# A minibinder on the sheet and loops of ribosomal protein uL18

The starting design is a largely helical, 93-residue minibinder modelled against bacterial large ribosomal subunit protein uL18.

Target sequence: MNKKKRGRDRRKFRVRKKVAGSKERPRMSVFRSLNHMTVQFIDDDTGTTLAAVSTCEKDLASMKGRTACVGAKRVGELAAERAKAKGIEKVVFDRNGYRYHGRIKSLADAAREKGLQF

Starting binder: DEEAYPEELDEGITEEELEEIGKLIDTMRKGLKGEVDAETLKEAMEAMKEIAKDYPYLEPMKYALVLAVEQNMPELFEDLYQEYLNFAERMRQ

Co-folded model of the target and the binder:
């Protein structure tokens, strides 16, 4: 069975979600709205969020560069800090269909720099 | 913006589903304000979890909406609700 046509039609934007997290290795899930970013560490076995960061939080809502890569870096740093405070060291990164570029990359690179493994 | 929105991953969502999701979000919004009882809020959040899990763009938004209710974060909820309305408008076109 040849799947070349279906694969080509979907390769750019239709990454099927194959990523699942657990309590031991949570899913680091990123959502980007027009004005904010939210990162969650999800245990898919229970459907619960173990730790989170949002730029809607008071400490982050007015930061300079909130909607740019500088802000995404700060989110990634804080996400890693909160995850590690909860005993989370290894995660599965879920970019939720966003390209690994720009703000998503800055967030992920910062989280790795702060010691999250993924 | 240099990053594309991945909403194409949710192609095939129906108008009926968009209306159902909107009603669930409205119920959750009322729950955040204390305008519906706890059981009604819980049912809406569970229904939202079920309908959104098959839609890769909406799935993380749903988790964030639930977080906003659980953590009493109305500013996050309103940001996500506006993003949902924008998404729904784009899907209808």
């Amino acid at each position: 069975m040849n799947k070349k046509k279906r694969g080509r039609d979907r390769r750019k934007f239709r990454v099927r979600k194959k990523v699942a997290g657990s309590k031991e290795r949570p899913r680091m899930s990123v959502f980007r709205s027009l004005n904010h970013m939210t990162v969650q560490f999800i245990d898919d076995d229970t459907g619960t969020t173990l730790a989170a960061v949002s730029t809607c939080e008071k400490d982050l809502a007015s930061m300079k560069g909130r909607t740019a890569c500088v802000g995404a870096k700060r989110v990634g740093e804080l996400a890693a800090e909160r995850a590690k405070a909860k005993g989370i060291e290894k995660v599965v990164f879920d970019r939720n269909g966003y390209r690994y570029h720009g703000r998503i990359k800055s967030l992920a690179d910062a989280a790795r720099e702060k010691g999250l493994q993924f | 913006d240099e990053e594309a929105y991945p909403e194409e991953l949710d192609e095939g969502i129906t108008e009926e589903e968009l209306e159902e999701i909107g009603k669930l979000i409205d119920t959750m919004r009322k729950g955040l304000k204390g305008e519906v009882d706890a059981e009604t809020l819980k049912e809406a959040m569970e229904a939202m979890k079920e309908i959104a899990k098959d839609y890769p763009y909406l799935e993380p938004m749903k988790y964030a909406l639930v977080l906003a209710v659980e953590q009493n974060m109305p500013e996050l909820f309103e940001d996500l609700y506006q993003e949902y309305l924008n998404f729904a408008e784009r899907m209808r076109q």

Binder helix 3 lies across the target's strands, with Tyr57, Pro60 and Met61 against target Phe31. Helix 4 runs past target Ser33 and Leu34, and the N-terminal loop reaches target Tyr98 and His101. Every structure here, and every gain, loss or tie, is a computational estimate rather than a measurement.

Each step edits the binder and is compared with the reference, the best design so far.

## Helix 3 and the N-terminal loop

Step 1 is Asp1Pro/Tyr57Asn/Leu67Gln/Leu76Ile, and the takeaway is that predicted binding deteriorates sharply. Tyr57, Leu67 and helix 4's Leu76 all pack against the target in the reference. The variant cannot be placed reliably, so the damage is hard to assign.

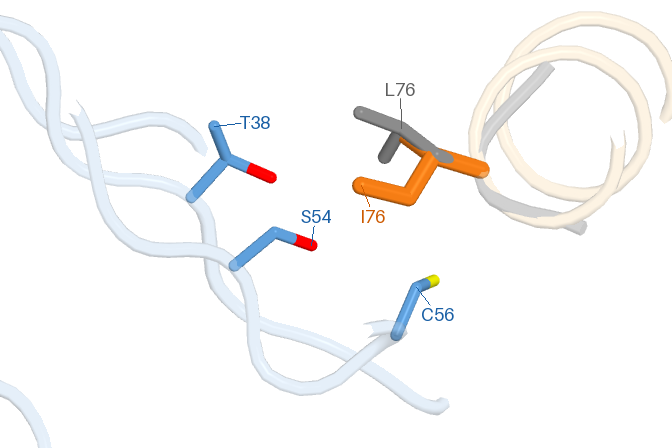
Leu76Ile near target Thr38, Ser54 and Cys56, with the variant overlaid on the earlier pose (old side chain gray, new orange, target blue). Here and below, any dashes link polar atoms that lie close in one sampled model; the text follows the consensus of the predictions, so the two can differ.

In step 2, the Glu2Thr/Leu9Phe variant shows essentially unchanged predicted binding. Thr2 only grazes target His101, where Glu2 rested, and Phe9 loses the leucine's faint contacts. These loop interactions seem to matter little.

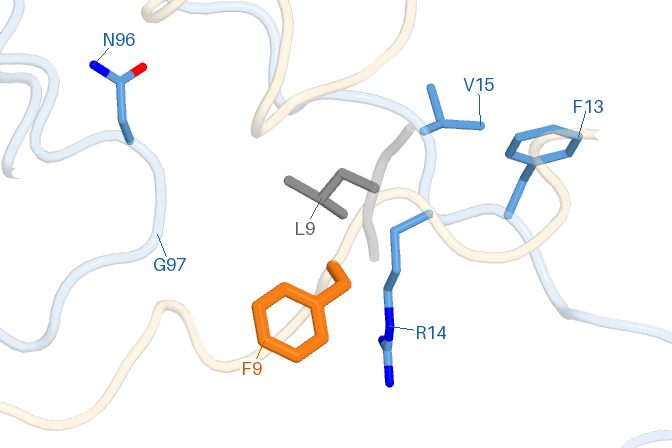
Leu9Phe with target Arg14, Asn96 and Gly97.

By the model's reckoning, step 3's Glu2Asp/Pro6Tyr/Glu15Asp/Glu59Asp variant is a weaker binder than the reference. The pose shifts, Asp2 leaves target His101, and position 6 moves from target Tyr98 to Gly97. Asp59 keeps the salt bridge to target Arg27 but approaches target Asp94, a possible repulsion among several changes.

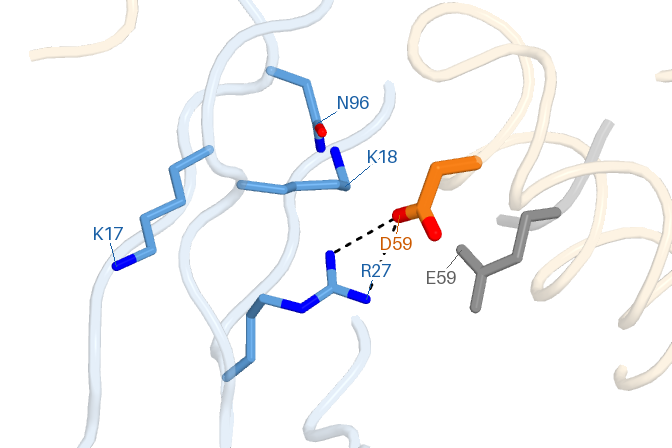
Glu59Asp with target Lys18, Arg27 and Asn96.

Under Leu67Ser, step 4, the interface is expected to weaken. This helix 3 leucine packs against target Gln40 and Ala52, which serine hardly reaches. Nonpolar bulk is probably what is missing, and a new contact between binder Tyr55 and target Arg11 does not compensate.

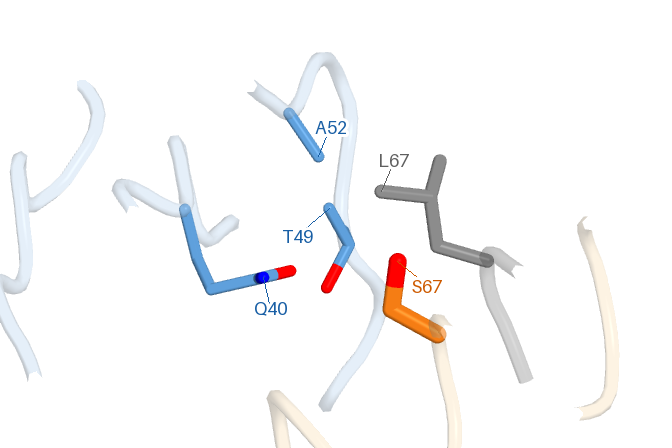
Leu67Ser with target Gln40, Thr49 and Ala52.

In step 5, placing Tyr57Ser in the reference shifts predicted binding unfavorably. The tyrosine lies against target Phe31, whereas serine finds no lasting partner. Lost ring packing likely outweighs a new salt bridge from binder Glu17 to target Arg8.

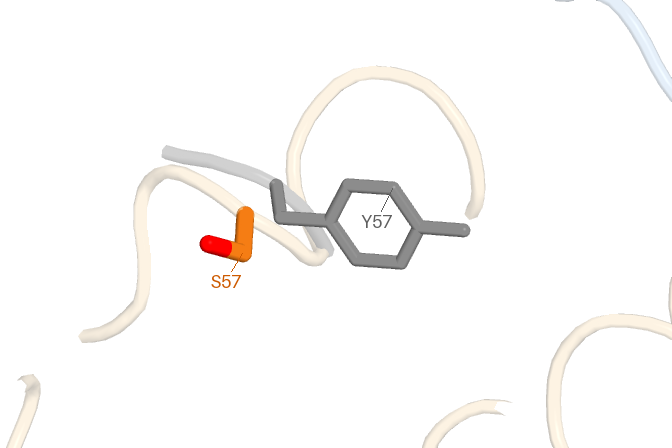
Tyr57Ser, with the old binder overlaid on the new pose and no target residue near enough to draw.

Step 6, Glu59Arg, is a predicted regression from the reference. Glutamate pairs with target Arg27, despite nearby target Asp44. Arginine bridges to target Asp94 and hydrogen-bonds to the target's Val19 backbone, but now crowds Arg27 with like charge, and the pose shifts. That repulsion may cancel the new bonds.

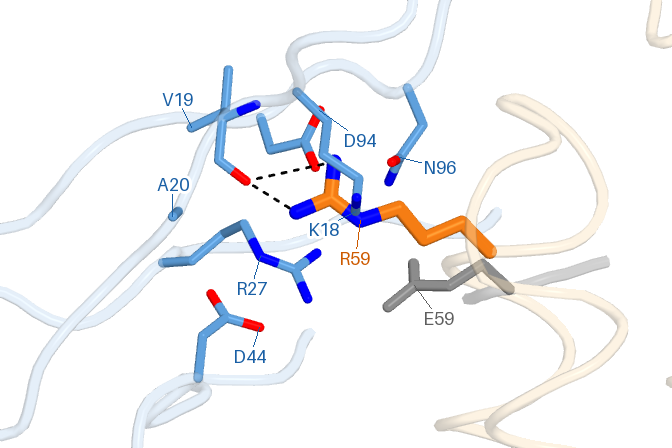
Glu59Arg with target Val19, Arg27, Asp44 and Asp94.

## Helix 4 and its neighbors

For Glu83Val, step 7, the takeaway is that predicted binding improves. This helix 4 glutamate touches target Ser33 and hydrogen-bonds to the Leu34 backbone. Valine gives up the bond but packs on both residues, while binder Asp79 gains a hold on Leu34 and binder Leu80 reaches Ser33. A compact side chain apparently lets the helix settle against the target loop. This variant becomes the reference.

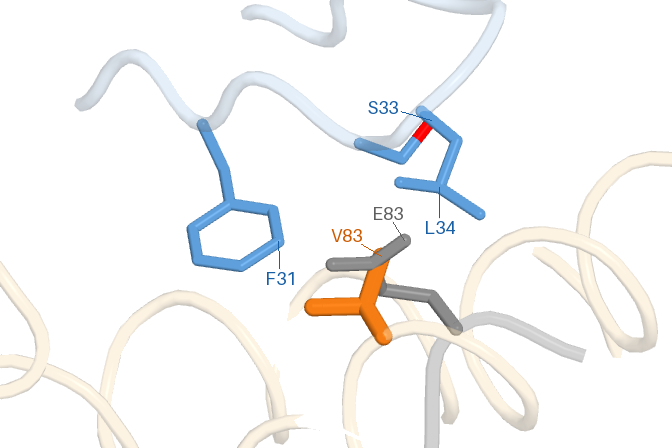
Glu83Val with target Phe31, Ser33 and Leu34.

Step 8's Glu3Phe/Pro6Ala/Leu18Arg/Asp79Asn variant shows far poorer predicted binding, with no dependable pose. In the reference, Pro6 rests on target Gly97 and Tyr98, and Asp79 hydrogen-bonds along the target from Ser33 to His36. Asparagine removes a charge suited to backbone NH groups, but any of the edits could contribute.

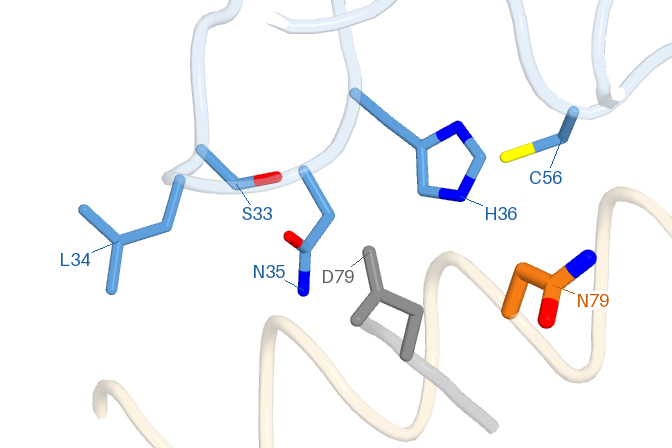
Asp79Asn with target Ser33, Leu34, Asn35 and His36.

The model reckons step 9's Asp1Glu/Glu59Ala/Glu75Ala/Gln82Gly variant a much weaker binder than the reference. Ala59 loses the bridge to target Arg27, and Gly82, a poor helix former, loses target Leu34. The pose moves, and although Glu1 reaches target His101, binder Leu67 comes off target Gln40.

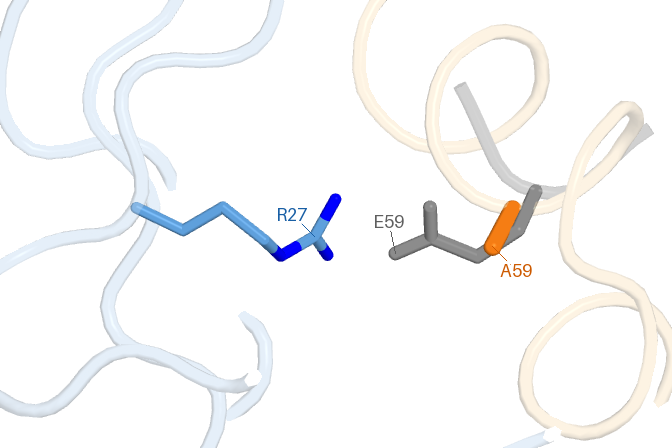
Glu59Ala with target Arg27.

Under step 10's Glu3Leu/Glu8Ala/Glu15Val/Leu80Ile, the modelled interface becomes much weaker. Only Leu80, in helix 4, had substantial contacts, and isoleucine keeps target Phe31 but loses Ser33. In the shifted pose, binder Tyr57 leaves Phe31 and binder Asp79 leaves target Leu34. Branching at position 80 may fit badly, though it is not tested alone.

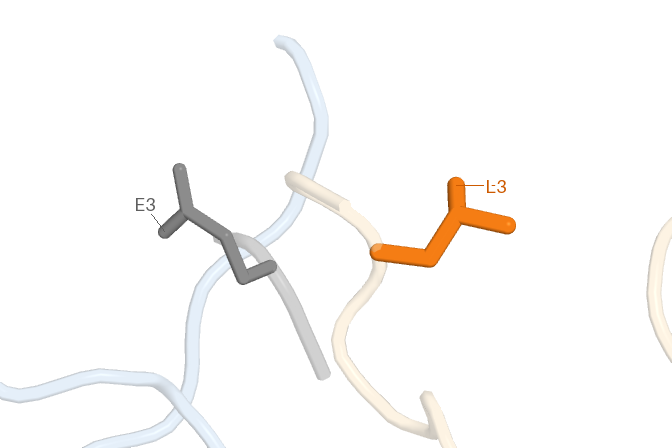
Glu3Leu, with the old binder overlaid on the new pose and no target residue within drawing range.

## The contacts along the target's strands

In step 11, Glu3Val/Glu11Lys/Tyr57Trp/Leu76Phe shifts predicted binding very unfavorably. Phe76 adds target Thr38 to its Cys56 contact, but Trp57 fails to hold target Phe31. The binder moves and loses the helix 4 contacts gained in step 7, perhaps because the larger rings disturb its seating.

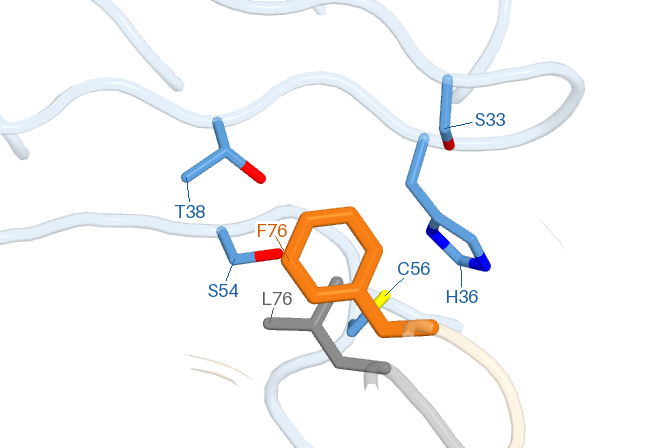
Leu76Phe with target Thr38, Ser54 and Cys56.

Step 12, Ala4Val/Leu67Phe, is a large predicted regression. Loop position 4 only brushes the target either way. Phe67 keeps target Ala52 but trades Gln40 for Ser54. Taken with Leu67Ser, this suggests a site sized for leucine, although the second edit clouds the inference.

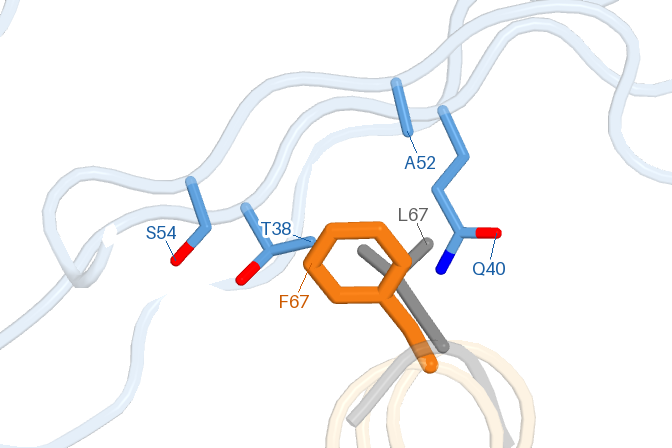
Leu67Phe with target Gln40, Ala52 and Ser54.

The takeaway for step 13, Glu11His/Tyr63Leu/Asp79Pro/Arg92Ser, is that predicted binding deteriorates badly. No trustworthy pose emerges. The edits remove helix 3's Tyr63 ring from target Ile42 and Gly47 and replace the hydrogen-bonding Asp79 with a helix-breaking proline. Either could be costly.

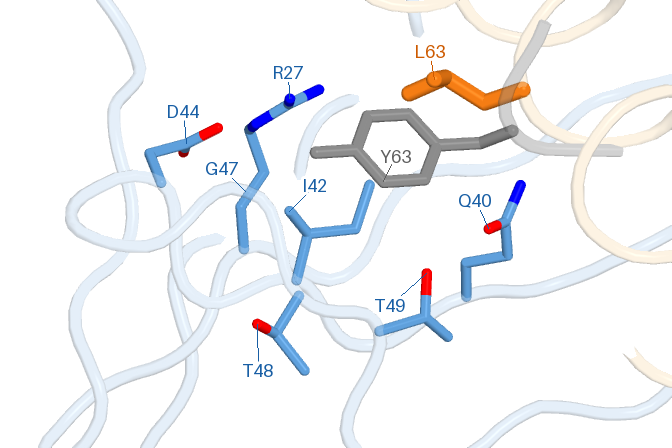
Tyr63Leu with target Gln40, Ile42 and Gly47.

Step 14's Tyr57Phe/Glu59Arg/Glu75Gln/Arg92Trp variant shows much poorer predicted binding, again without a reliable placement. Glu59Arg is already unfavorable alone, so we cannot tell whether phenylalanine could replace Tyr57 against target Phe31.

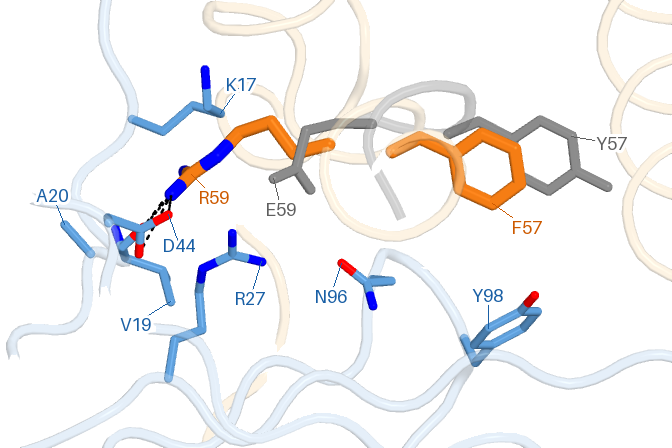
Glu59Arg and Tyr57Phe with target Arg27, Asp44, Asn96 and Tyr98.

By the model's reckoning, step 15's Glu2Asp/Ala4Val/Asp26Glu/Pro60Asn variant binds more strongly than the reference. In helix 3, Pro60 only packs on target Phe31 and Asn96. Asparagine keeps that packing and hydrogen-bonds to target Arg27, Ser29, Asp94 and Asn96, a polar cluster suited to an amide that both donates and accepts. The pose shifts, Val4 meets target Leu34, and binder Glu59 loses its salt bridge. Asn60 is the likeliest contributor, but it is not isolated, and all four edits carry forward.

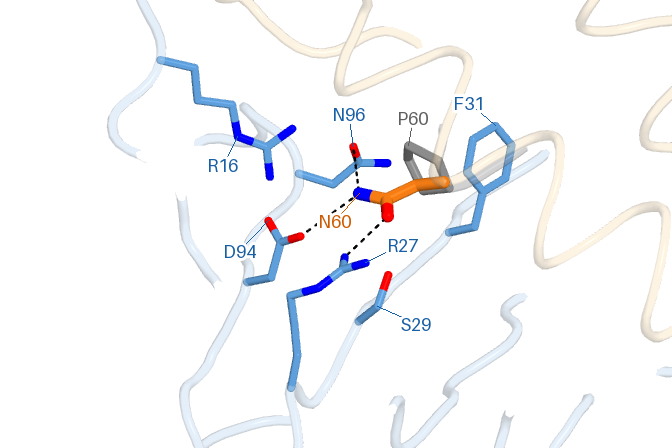
Pro60Asn with target Arg27, Ser29, Phe31, Asp94 and Asn96.

## Helix 4 at the Ser33 loop

Under Gln71Glu/Val83Thr, step 16, the interface is predicted to strengthen. Position 71, in helix 3, makes no steady contact either way. Thr83 keeps valine's packing, now on target Phe31 and Ser33, and restores the hydrogen bond to the target's Leu34 backbone. Compact shape plus a hydroxyl plausibly explains the gain, although Glu71 may contribute. Binder Met73 gains target Cys56, while Val4 slips off Leu34 and Asn60 off Phe31. Both edits join the reference.

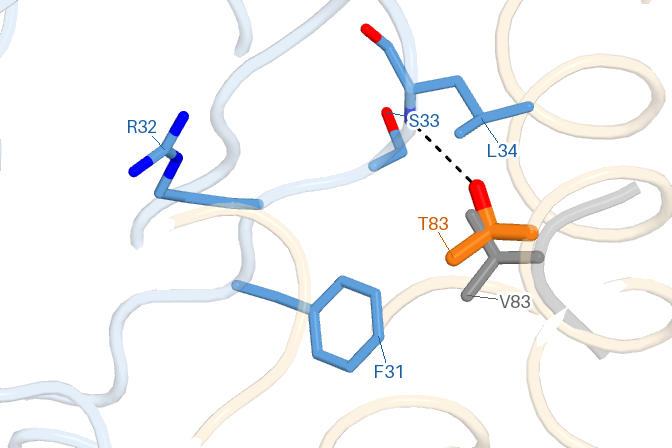
Val83Thr with target Phe31, Ser33 and Leu34.

In step 17, Glu3Leu/Gln82Trp leaves predicted binding about where it was. Loop position 3 remains marginal, and Trp82 only skims target Leu34, where glutamine packed. The added hydrophobic surface finds little to cover, and the reference stands.

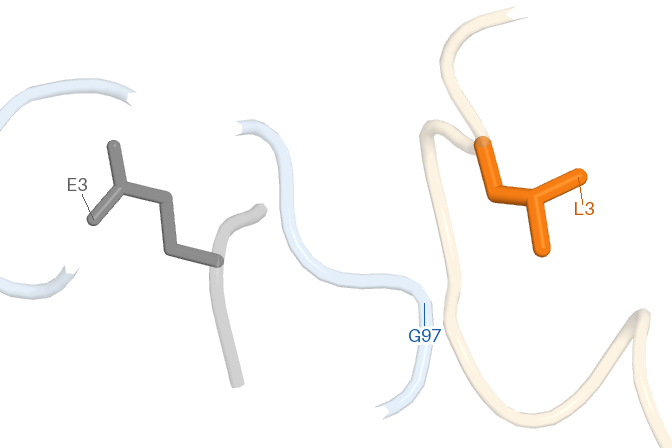
Glu3Leu near target Gly97, with the old binder overlaid on the new pose.

## What uL18 wants from a binder

The best design comes from step 16 and carries Glu2Asp/Ala4Val/Asp26Glu/Pro60Asn/Gln71Glu/Glu83Thr. Its interface is confidently modelled, and its predicted binding is far better than the starting design's.

Final binder: DDEVYPEELDEGITEEELEEIGKLIETMRKGLKGEVDAETLKEAMEAMKEIAKDYPYLENMKYALVLAVEENMPELFEDLYQTYLNFAERMRQ

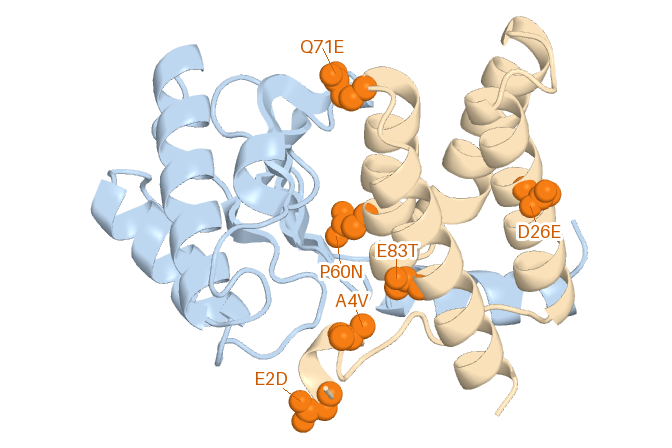
The final complex, with the target pale blue, the binder pale orange and side chains changed from the start as orange spheres.

The predictions favor a hydrophobic center with well-placed polar groups beside it. Binder Tyr57, Met61 and Leu80 cover target Phe31, Tyr63 lies on target Ile42 and Gly47, Leu67 meets target Gln40 and Ala52, and Met73 and Leu76 cover target Cys56. Single edits support keeping the ring at 57 and the leucine at 67.

For the polar patches, the predictions favor an amide at binder position 60, facing target Arg27, Ser29, Asp94 and Asn96. Along the target's Ser33 to His36 loop, they favor keeping Asp79 and placing a small branched residue at 83, apparently best with a hydroxyl.

They argue against serine at binder positions 57 or 67 and arginine at 59. More tentatively, since these came with other edits, they disfavor larger rings at 57, 67 and 76 and replacing Asp79.